# Shaping a nanobody against a Deinococcus HigB toxin

A tryptophan sits on a helix of the target, a Deinococcus HigB family toxin from a type II toxin-antitoxin system. Around it lie hydrophobic and charged side chains, forming the site for a nanobody binder. All structures and outcomes here are computed predictions, and none comes from the laboratory.

Target: MGQRAAVSCRVFISSLPFMRSSHRLSRAMNVITSATLRRVQDEYPDAADALEDWHTIVRRTTFGTFADIRDTFATASWVGPDYVIFNIRGNHYRLITRVNFPYQSFFLKHFLTHADYDHWQP

Starting nanobody: QVQLVQSGGGLVQAGGSLRLSCAASVRDFRVPIMGWYRQAPGKQRELVADITNNGNTEYADSGKGRFTISRDNAKNTVYLQMNRLKPEDTAVYYCHAIVVGDDQFSAWGQGTQVTVSS

Here is the predicted structure of the unmutated complex.
């Protein structure tokens, strides 16, 4: 479950809590699923540390929009309608996700080499 | 490139206090997470505390209530205030940062010895 101006429509009003003391908010992103991430780390041991660092950042960070994602991950790419692509290990790999801001989730879709990404179609 | 330069540490008697500092020397990088790990002889390196650039903190149980992490984003500097120190806090303390440039990676400080005498 997610949560934040100038334009009212950017908020998917999925129960934006007022002044919360509850830390259940998990305003930071969930990764769907952790098991999938672990499988990718096992299959690509040379990317495991970079993926772990990526995971640590997203599980500790609130992103309300793609611009927020780019503020942290300057090389992240948006591919409509809701794909976000991250660099892992410099230019070696691309982590392809779908994002849902109301649910504060990244859904892991593909992990591709740079070469395979050049041919990827959403 | 990224360098983490630590200061602080040393010998202190039980019940005393120390403040550790760590400055990240960065250009064209973001540093969403900074923190402190420690490693005692014969043990694995363990998280002590970390803090996001938005000020969200996590603490290991071993230092909760005695240790306070803080950060100055303008200086990319993280601080660990350690109060009511105990002999079991004796360890090498390492500054840690997760750094984002073209991708994301961990950077580590050189380590500083903290020794708490009884």
């Amino acid at each position: 479950m997610g949560q934040r101006a100038a334009v009212s429509c950017r908020v998917f009003i999925s129960s934006l809590p007022f002044m919360r003391s509850s830390h259940r908010l998990s305003r930071a992103m969930n990764v769907i699923t952790s098991a999938t991430l672990r499988r990718v780390q096992d299959e690509y041991p040379d990317a495991a540390d970079a993926l772990e660092d990526w995971h640590t950042i997203v599980r500790r960070t609130t992103f309300g929009t793609f611009a927020d994602i780019r503020d942290t991950f300057a090389t992240a790419s948006w591919v409509g309608p809701d794909y976000v692509i991250f660099n892992i290990r410099g230019n070696h790999y691309r982590l392809i996700t779908r994002v849902n801001f109301p649910y504060q989730s990244f859904f892991l879709k593909h992990f591709l080499t740079h070469a395979d990404y050049d041919h990827w179609q959403p | 490139q990224v360098q983490l330069v630590q200061s602080g540490g040393g010998l202190v008697q039980a019940g005393g206090s120390l403040r550790l500092s760590c400055a990240a020397s960065v250009r064209d990088f973001r540093v969403p997470i900074m923190g402190w790990y420690r490693q005692a002889p014969g043990k694995q390196r363990e998280l002590v505390a970390d803090i996001t650039n938005n000020g969200n903190t996590e603490y290991a149980d071993s230092g909760k209530g005695r240790f306070t992490i803080s950060r100055d984003n303008a200086k990319n500097t993280v601080y660990l205030q350690m109060n009511r120190l105990k002999p079991e806090d004796t360890a090498v303390y390492y500054c840690h940062a997760i750094v984002v440039g073209d991708d994301q990676f961990s950077a580590w400080g050189q380590g500083t010895q903290v020794t708490v005498s009884s």

Numbering runs sequentially along each chain, without an antibody scheme. Mutations are always in the binder, and each mutant is compared with the baseline, the best design so far.

## Proline 32 to asparagine, aspartate 103 to threonine

Pro32 in CDR1 rests on the target's Ile57 and Thr72. Asp103 in CDR3 lies along the target's Ile88, Arg89 and Gly90, hydrogen bonding to their backbone at the last two. What do asparagine and threonine do here?

Result: The mutant ranks better and becomes the baseline. Asn32 keeps Ile57, Thr103 holds only Gly90, and the binder's Arg30 stops packing against the target's Asp71 and Thr72. The thinner contacts do not explain the gain.

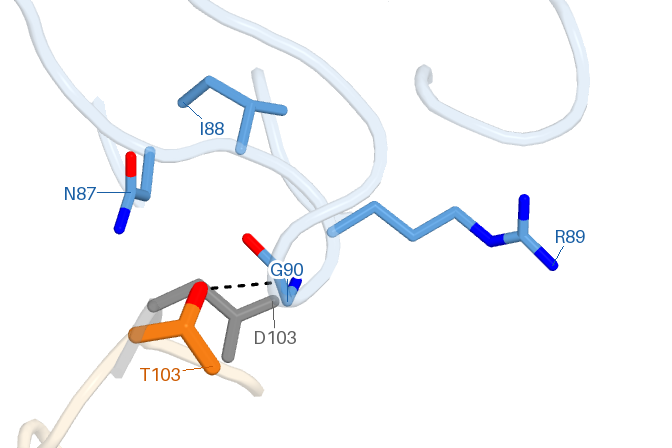
Aspartate 103 to threonine beside target Asn87 to Gly90, with the old side chain gray, the new orange and the target blue. Only one of the repeated predictions is pictured each time, with dashes for its possible hydrogen bonds; a bond that most other predictions lack is treated as absent in the text.

## Valine 100 to proline

Val100 in CDR3 leans against the target's Phe73. Can proline take its place?

Result: It ranks far worse. Pro100 leaves Phe73 and only grazes the target's Thr72, while the binder's Thr103 and Ser106 each lose a backbone hydrogen bond. The position probably needs a close hydrophobic fit that proline's ring cannot supply.

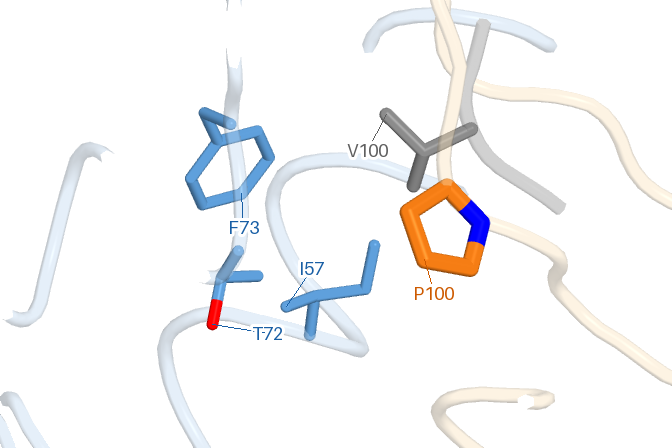
Valine 100 to proline, with target Ile57, Thr72 and Phe73.

## Aspartate 50 to glutamate, glycine 101 to arginine

Asp50 in CDR2 forms a salt bridge with the target's Arg60, and Gly101 in CDR3 brushes the target's Thr75. How do longer side chains fare?

Result: The pair ranks far worse, and no reliable binding arrangement is predicted. Arginine may crowd the loop or glutamate may overreach, but their effects cannot be separated.

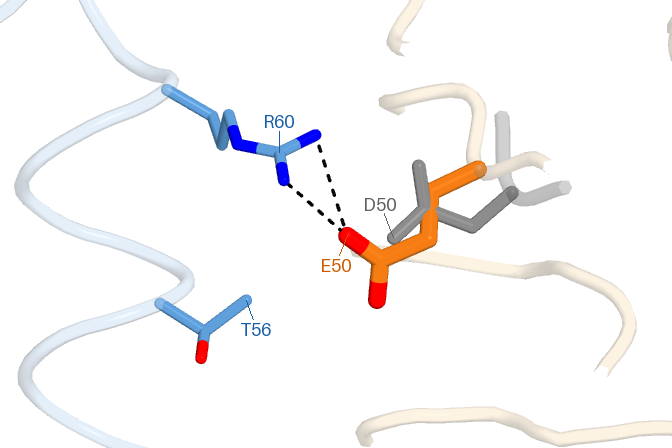
Aspartate 50 to glutamate, with target Thr56 and Arg60.

## Glutamine 104 to isoleucine

Gln104 in CDR3 sits against the target's Trp54, Ile57 and Phe73 and hydrogen bonds to the backbone of its Asn87. What follows from a nonpolar replacement?

Result: This ranks better and is carried forward. Ile104 contacts the target's Asp53, Trp54 and Phe73. A hydrocarbon side chain likely suits these aromatic surroundings enough to outweigh the lost hydrogen bond.

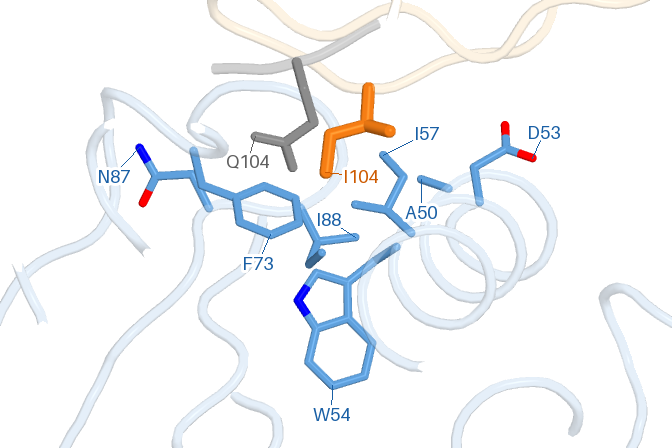
Glutamine 104 to isoleucine, with target Trp54, Phe73, Asn87 and their neighbors.

## Isoleucine 33 to threonine, aspartate 50 to glutamate

Ile33 in CDR1 spans the target's Thr56, Ile57 and Arg60, and Asp50 pairs with that arginine. What happens when one shrinks and the other lengthens?

Result: The design ranks far worse. The binder moves on the target, and Thr33 hardly reaches Ile57, though Glu50 keeps the salt bridge. Lost hydrophobic cover is a plausible cause, but glutamate may share the blame.

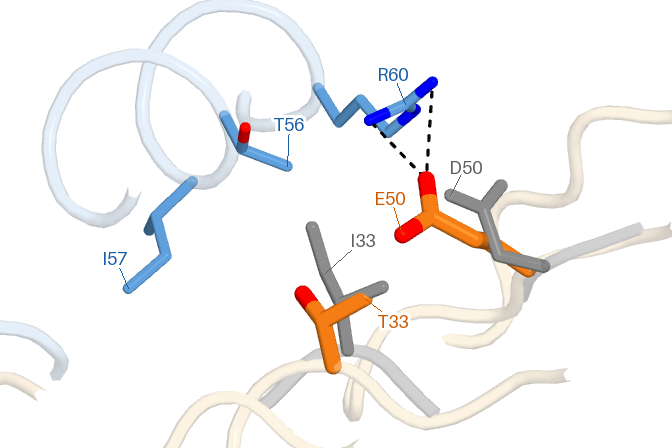
Isoleucine 33 to threonine and aspartate 50 to glutamate, with target Thr56, Ile57 and Arg60.

## Aspartate 102 to proline

Asp102 in CDR3 skims the target's Thr75 and Gly90. Does a rigid, uncharged residue matter here?

Result: The ranking is about the same, so the baseline stays. Pro102 makes the same faint contacts, suggesting that the charge contributes little.

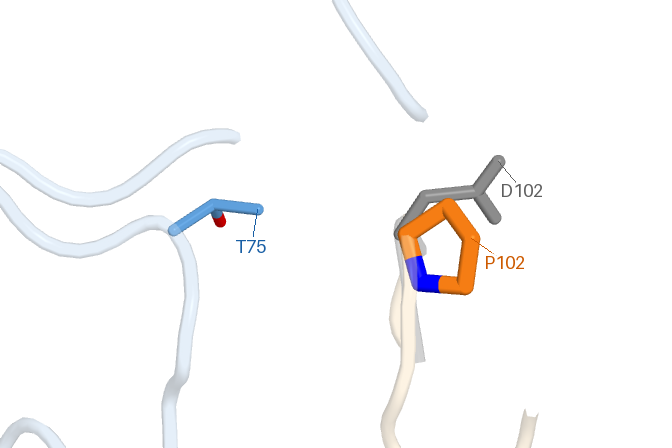
Aspartate 102 to proline, with target Thr75.

## Asparagine 32 to phenylalanine

Asn32 touches the target's Ile57. How does an aromatic ring do beside this nonpolar residue?

Result: Phenylalanine ranks far worse. It reaches the target's Ile57 and Thr72, but the binder repositions: its Ile33 loses the target's Thr56 and Ile57, and its Val100 loses Phe73. The ring seems to pry its neighbors away.

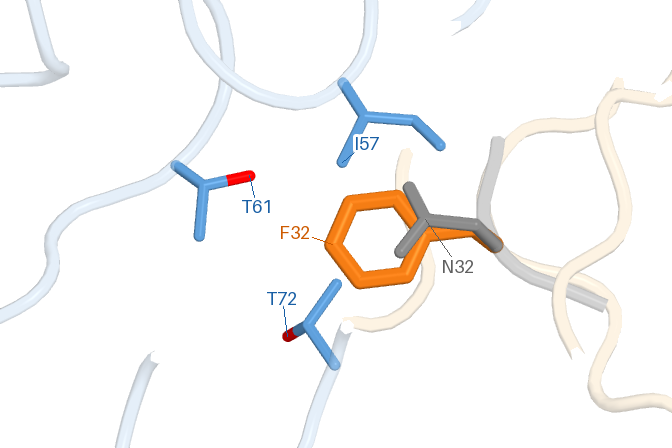
Asparagine 32 to phenylalanine, with target Ile57, Thr61 and Thr72.

## Asparagine 56 to leucine, aspartate 102 to glutamate, phenylalanine 105 to tyrosine

The backbone of Asn56 in CDR2 hydrogen bonds to the target's Arg60. In CDR3, Asp102 lightly meets the target's Thr75 and Gly90, and Phe105 its Asp53. What comes of changing all three?

Result: Together they rank worse. Their own contacts persist, but the binder's Thr103 loses its hydrogen bond to Gly90. That may hint at a disturbed CDR3, with no single mutation clearly responsible.

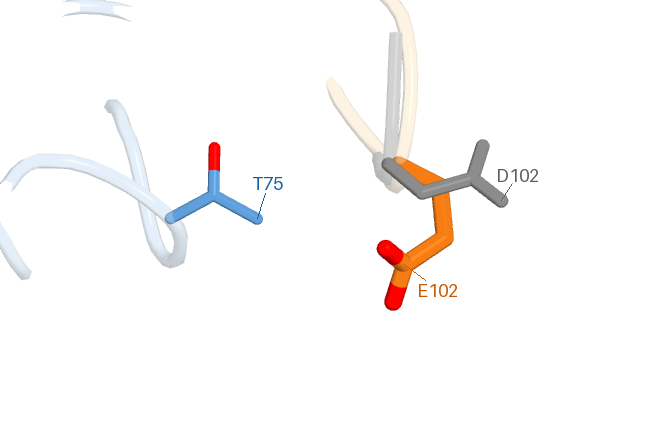
Aspartate 102 to glutamate, with target Thr75.

## Isoleucine 33 to tyrosine

Ile33 covers the target's Thr56, Ile57 and Arg60. How does a larger side chain compare?

Result: Tyrosine ranks worse. It covers the same residues, and the binder gains some packing nearby, but its Asn32 leaves Ile57 and its Ser106 loses a backbone hydrogen bond to the target's Asp53. Isoleucine's size and shape probably fit this helix more closely.

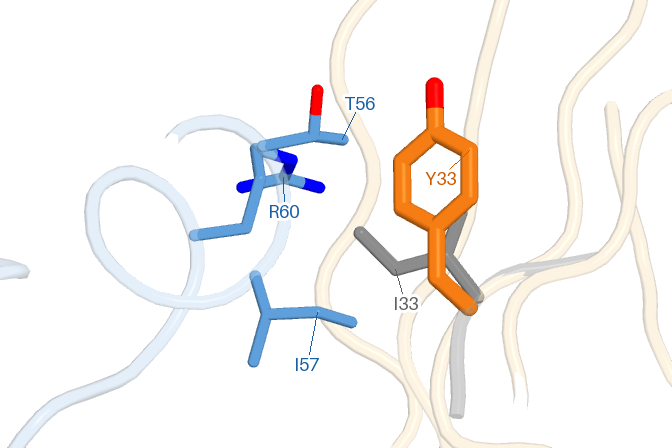
Isoleucine 33 to tyrosine, with target Thr56, Ile57 and Arg60.

## Asparagine 56 to serine, glutamate 58 to asparagine, threonine 103 to aspartate

In CDR2, Asn56 bonds through its backbone to the target's Arg60, and Glu58 forms salt bridges with the target's Arg59 and Arg60. Thr103 hydrogen bonds to the target's Gly90 backbone. What does moving an acid from CDR2 to CDR3 bring?

Result: The trio ranks better and is the new baseline. Ser56 keeps the backbone bond, Asn58 gives up the salt bridges, and the restored Asp103 keeps its neighbor Gly90 while adding contact with Arg89. An acid may suit that arginine, though no mutation can be credited alone.

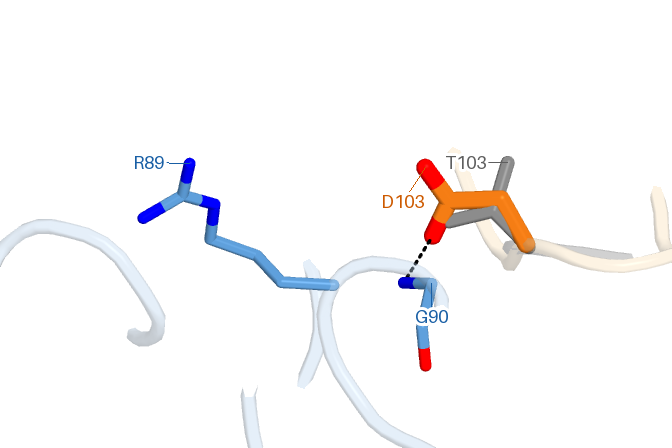
Threonine 103 to aspartate, with target Arg89 and Gly90.

## Phenylalanine 105 to glutamate

Phe105 has only slight contact with the target's Asp53. Can a charged residue stand in?

Result: The mutant ranks far worse. Glu105 is just as peripheral, but the binder's Ser106 loses its backbone bond to Asp53. The ring may support CDR3's shape, and like charges could add repulsion.

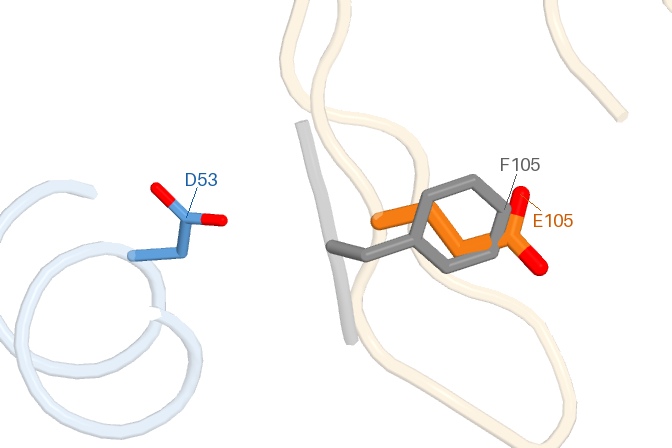
Phenylalanine 105 to glutamate, with target Asp53.

## Isoleucine 98 to alanine, aspartate 103 to proline, phenylalanine 105 to tyrosine

Ile98 in CDR3 lies over the target's Asp53, Thr56 and Ile57. Asp103 meets the target's Arg89 and Gly90, and Phe105 borders Asp53. How does this combination fare?

Result: It ranks far worse, with no dependable placement on the target. Alanine removes hydrophobic bulk and proline constrains the backbone, so several causes are possible.

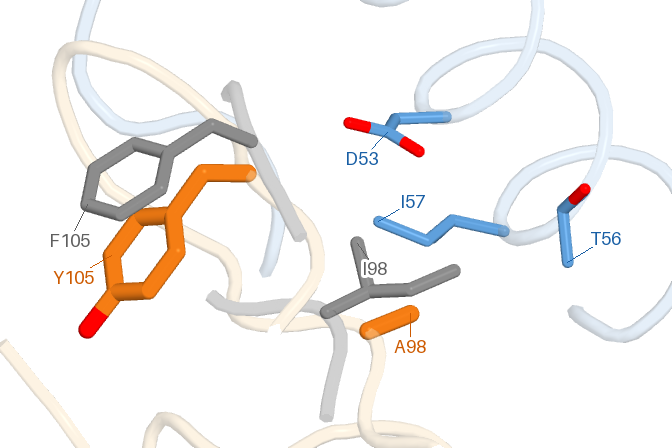
Isoleucine 98 to alanine and phenylalanine 105 to tyrosine, with target Asp53, Thr56 and Ile57.

## Glycine 101 to valine, isoleucine 104 to valine

Gly101 just reaches the target's Thr75, while Ile104 nestles against its Asp53, Trp54 and Phe73. What does valine do at both?

Result: The double mutant ranks far worse. Val104 falls short of Phe73, Val101 grazes the target's Ala74, and the binder's Asp103 loses its packing with Gly90. An underfilled aromatic patch, a stiffer loop or both could be responsible.

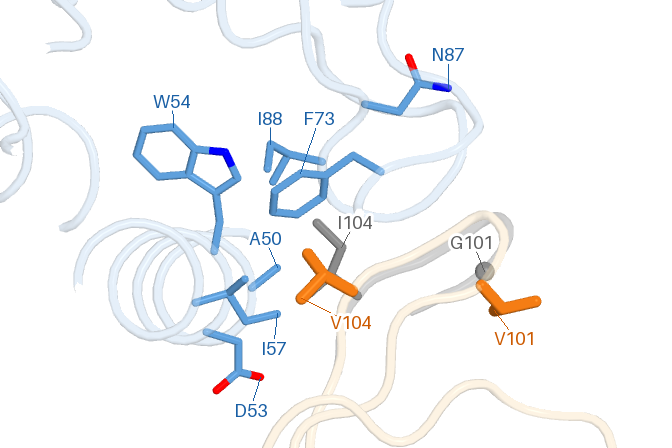
Isoleucine 104 to valine and glycine 101 to valine, with target Asp53, Trp54, Phe73 and their neighbors.

## Aspartate 102 to leucine

Asp102 remains at the fringe of the target's Thr75 and Gly90. Does a hydrophobic side chain make a difference?

Result: Leucine ranks about level and is not kept. Its contacts are equally light, so this position is probably exposed to solvent.

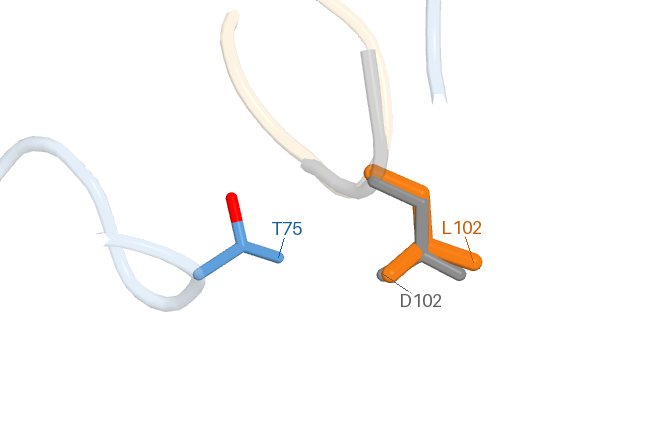
Aspartate 102 to leucine, with target Thr75.

## Asparagine 58 to tyrosine

Asn58 only brushes the target's Arg60. Aromatic rings can stack with arginine, so what does tyrosine do?

Result: The ranking hardly moves, and asparagine stays. Tyr58 is similarly distant from Arg60, apparently too far to stack.

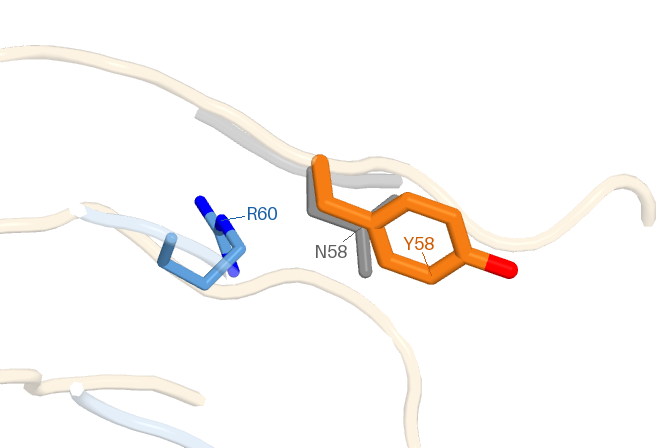
Asparagine 58 to tyrosine, with target Arg60.

## Valine 100 to phenylalanine

Val100 rests against the target's Phe73. How does a second ring fare there?

Result: It ranks far worse, although Phe100 extends across the target's Phe73, Ala74 and Thr75. The contacts do not account for this. Taken with proline's result, it suggests that the position favors valine's compact, branched shape.

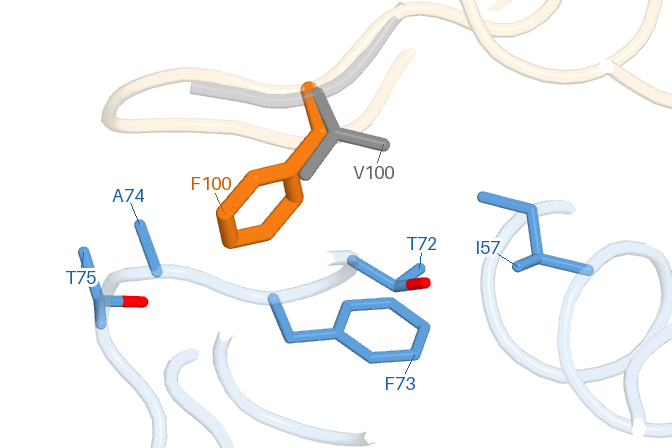
Valine 100 to phenylalanine, with target Ile57 and Thr72 to Thr75.

## Phenylalanine 105 to proline

Phe105 sits at the edge of the target's Asp53. What about an uncharged replacement?

Result: Proline ranks far worse, with no change in contacts to explain it. Since glutamate also fares badly, the phenyl ring may matter chiefly for the binder's own structure.

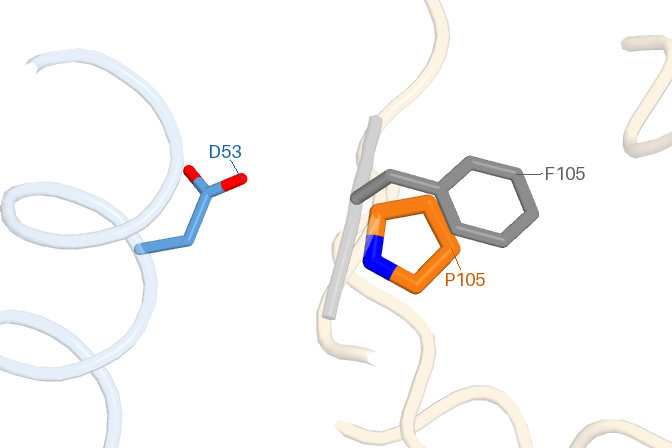
Phenylalanine 105 to proline, with target Asp53.

## Threonine 52 to valine, serine 106 to aspartate

Thr52 in CDR2 lies against the target's Arg60. Ser106 in CDR3 hydrogen bonds to the target's Asp53 through both backbone and side chain. What happens without their hydroxyls?

Result: The pair ranks far worse. Val52 keeps its contact, while Asp106 retains only the backbone bond and puts a negative charge beside Asp53. Repulsion is the likely cause, although valine is not tested alone.

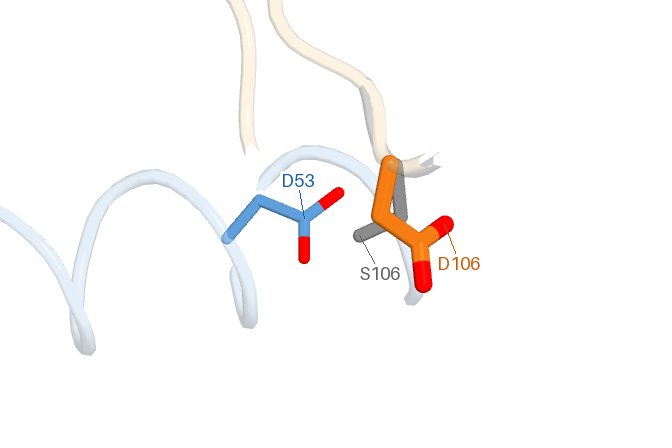
Serine 106 to aspartate, with target Asp53.

## Threonine 57 to alanine

The binder's Thr57 in CDR2 scarcely meets the target's Arg60. Does trimming it matter?

Result: Alanine ranks about the same, leaving the baseline in place. The faint contact persists, so this side chain seems to add little.

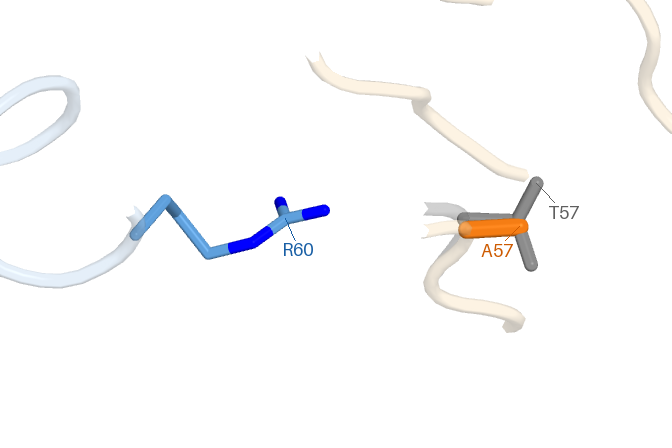
Threonine 57 to alanine, with target Arg60.

## The final design

The best design carries proline 32 to asparagine, asparagine 56 to serine, glutamate 58 to asparagine and glutamine 104 to isoleucine, with position 103 back at aspartate. It ranks far better than the start, and its interface is predicted with confidence.

Final sequence: QVQLVQSGGGLVQAGGSLRLSCAASVRDFRVNIMGWYRQAPGKQRELVADITNNGSTNYADSGKGRFTISRDNAKNTVYLQMNRLKPEDTAVYYCHAIVVGDDIFSAWGQGTQVTVSS

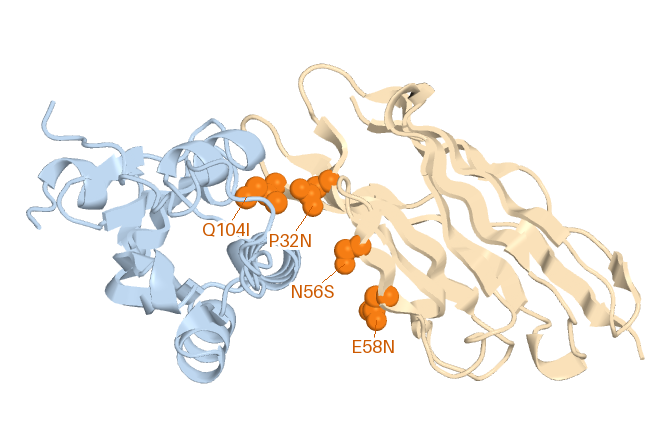
The whole final complex, with the target pale blue, the binder pale orange and side chains that differ from the start as orange spheres.

## What this target wants

The predictions favor medium-sized, branched hydrophobic residues at the center: the binder's Ile104 against the target's Trp54 and Phe73, Val100 against Phe73, and Ile33 and Ile98 over the target's Thr56 and Ile57.

Around these, they favor small polar partners. The binder's Asp50 pairs with the target's Arg60, helped by Thr52 and the Ser56 backbone. Its Ser106 hydrogen bonds to the target's Asp53, and its Asp103 lies by the target's Arg89 and Gly90.

Binder positions 57, 58 and 102 tolerate the single mutations tried. Phe105 is worth keeping despite its slight contact, and probably Gly101 too, though it changes only alongside other mutations. The predictions disfavor aromatic bulk at binder positions 32, 33 and 100, proline at 100 or 105, and acids near the target's Asp53.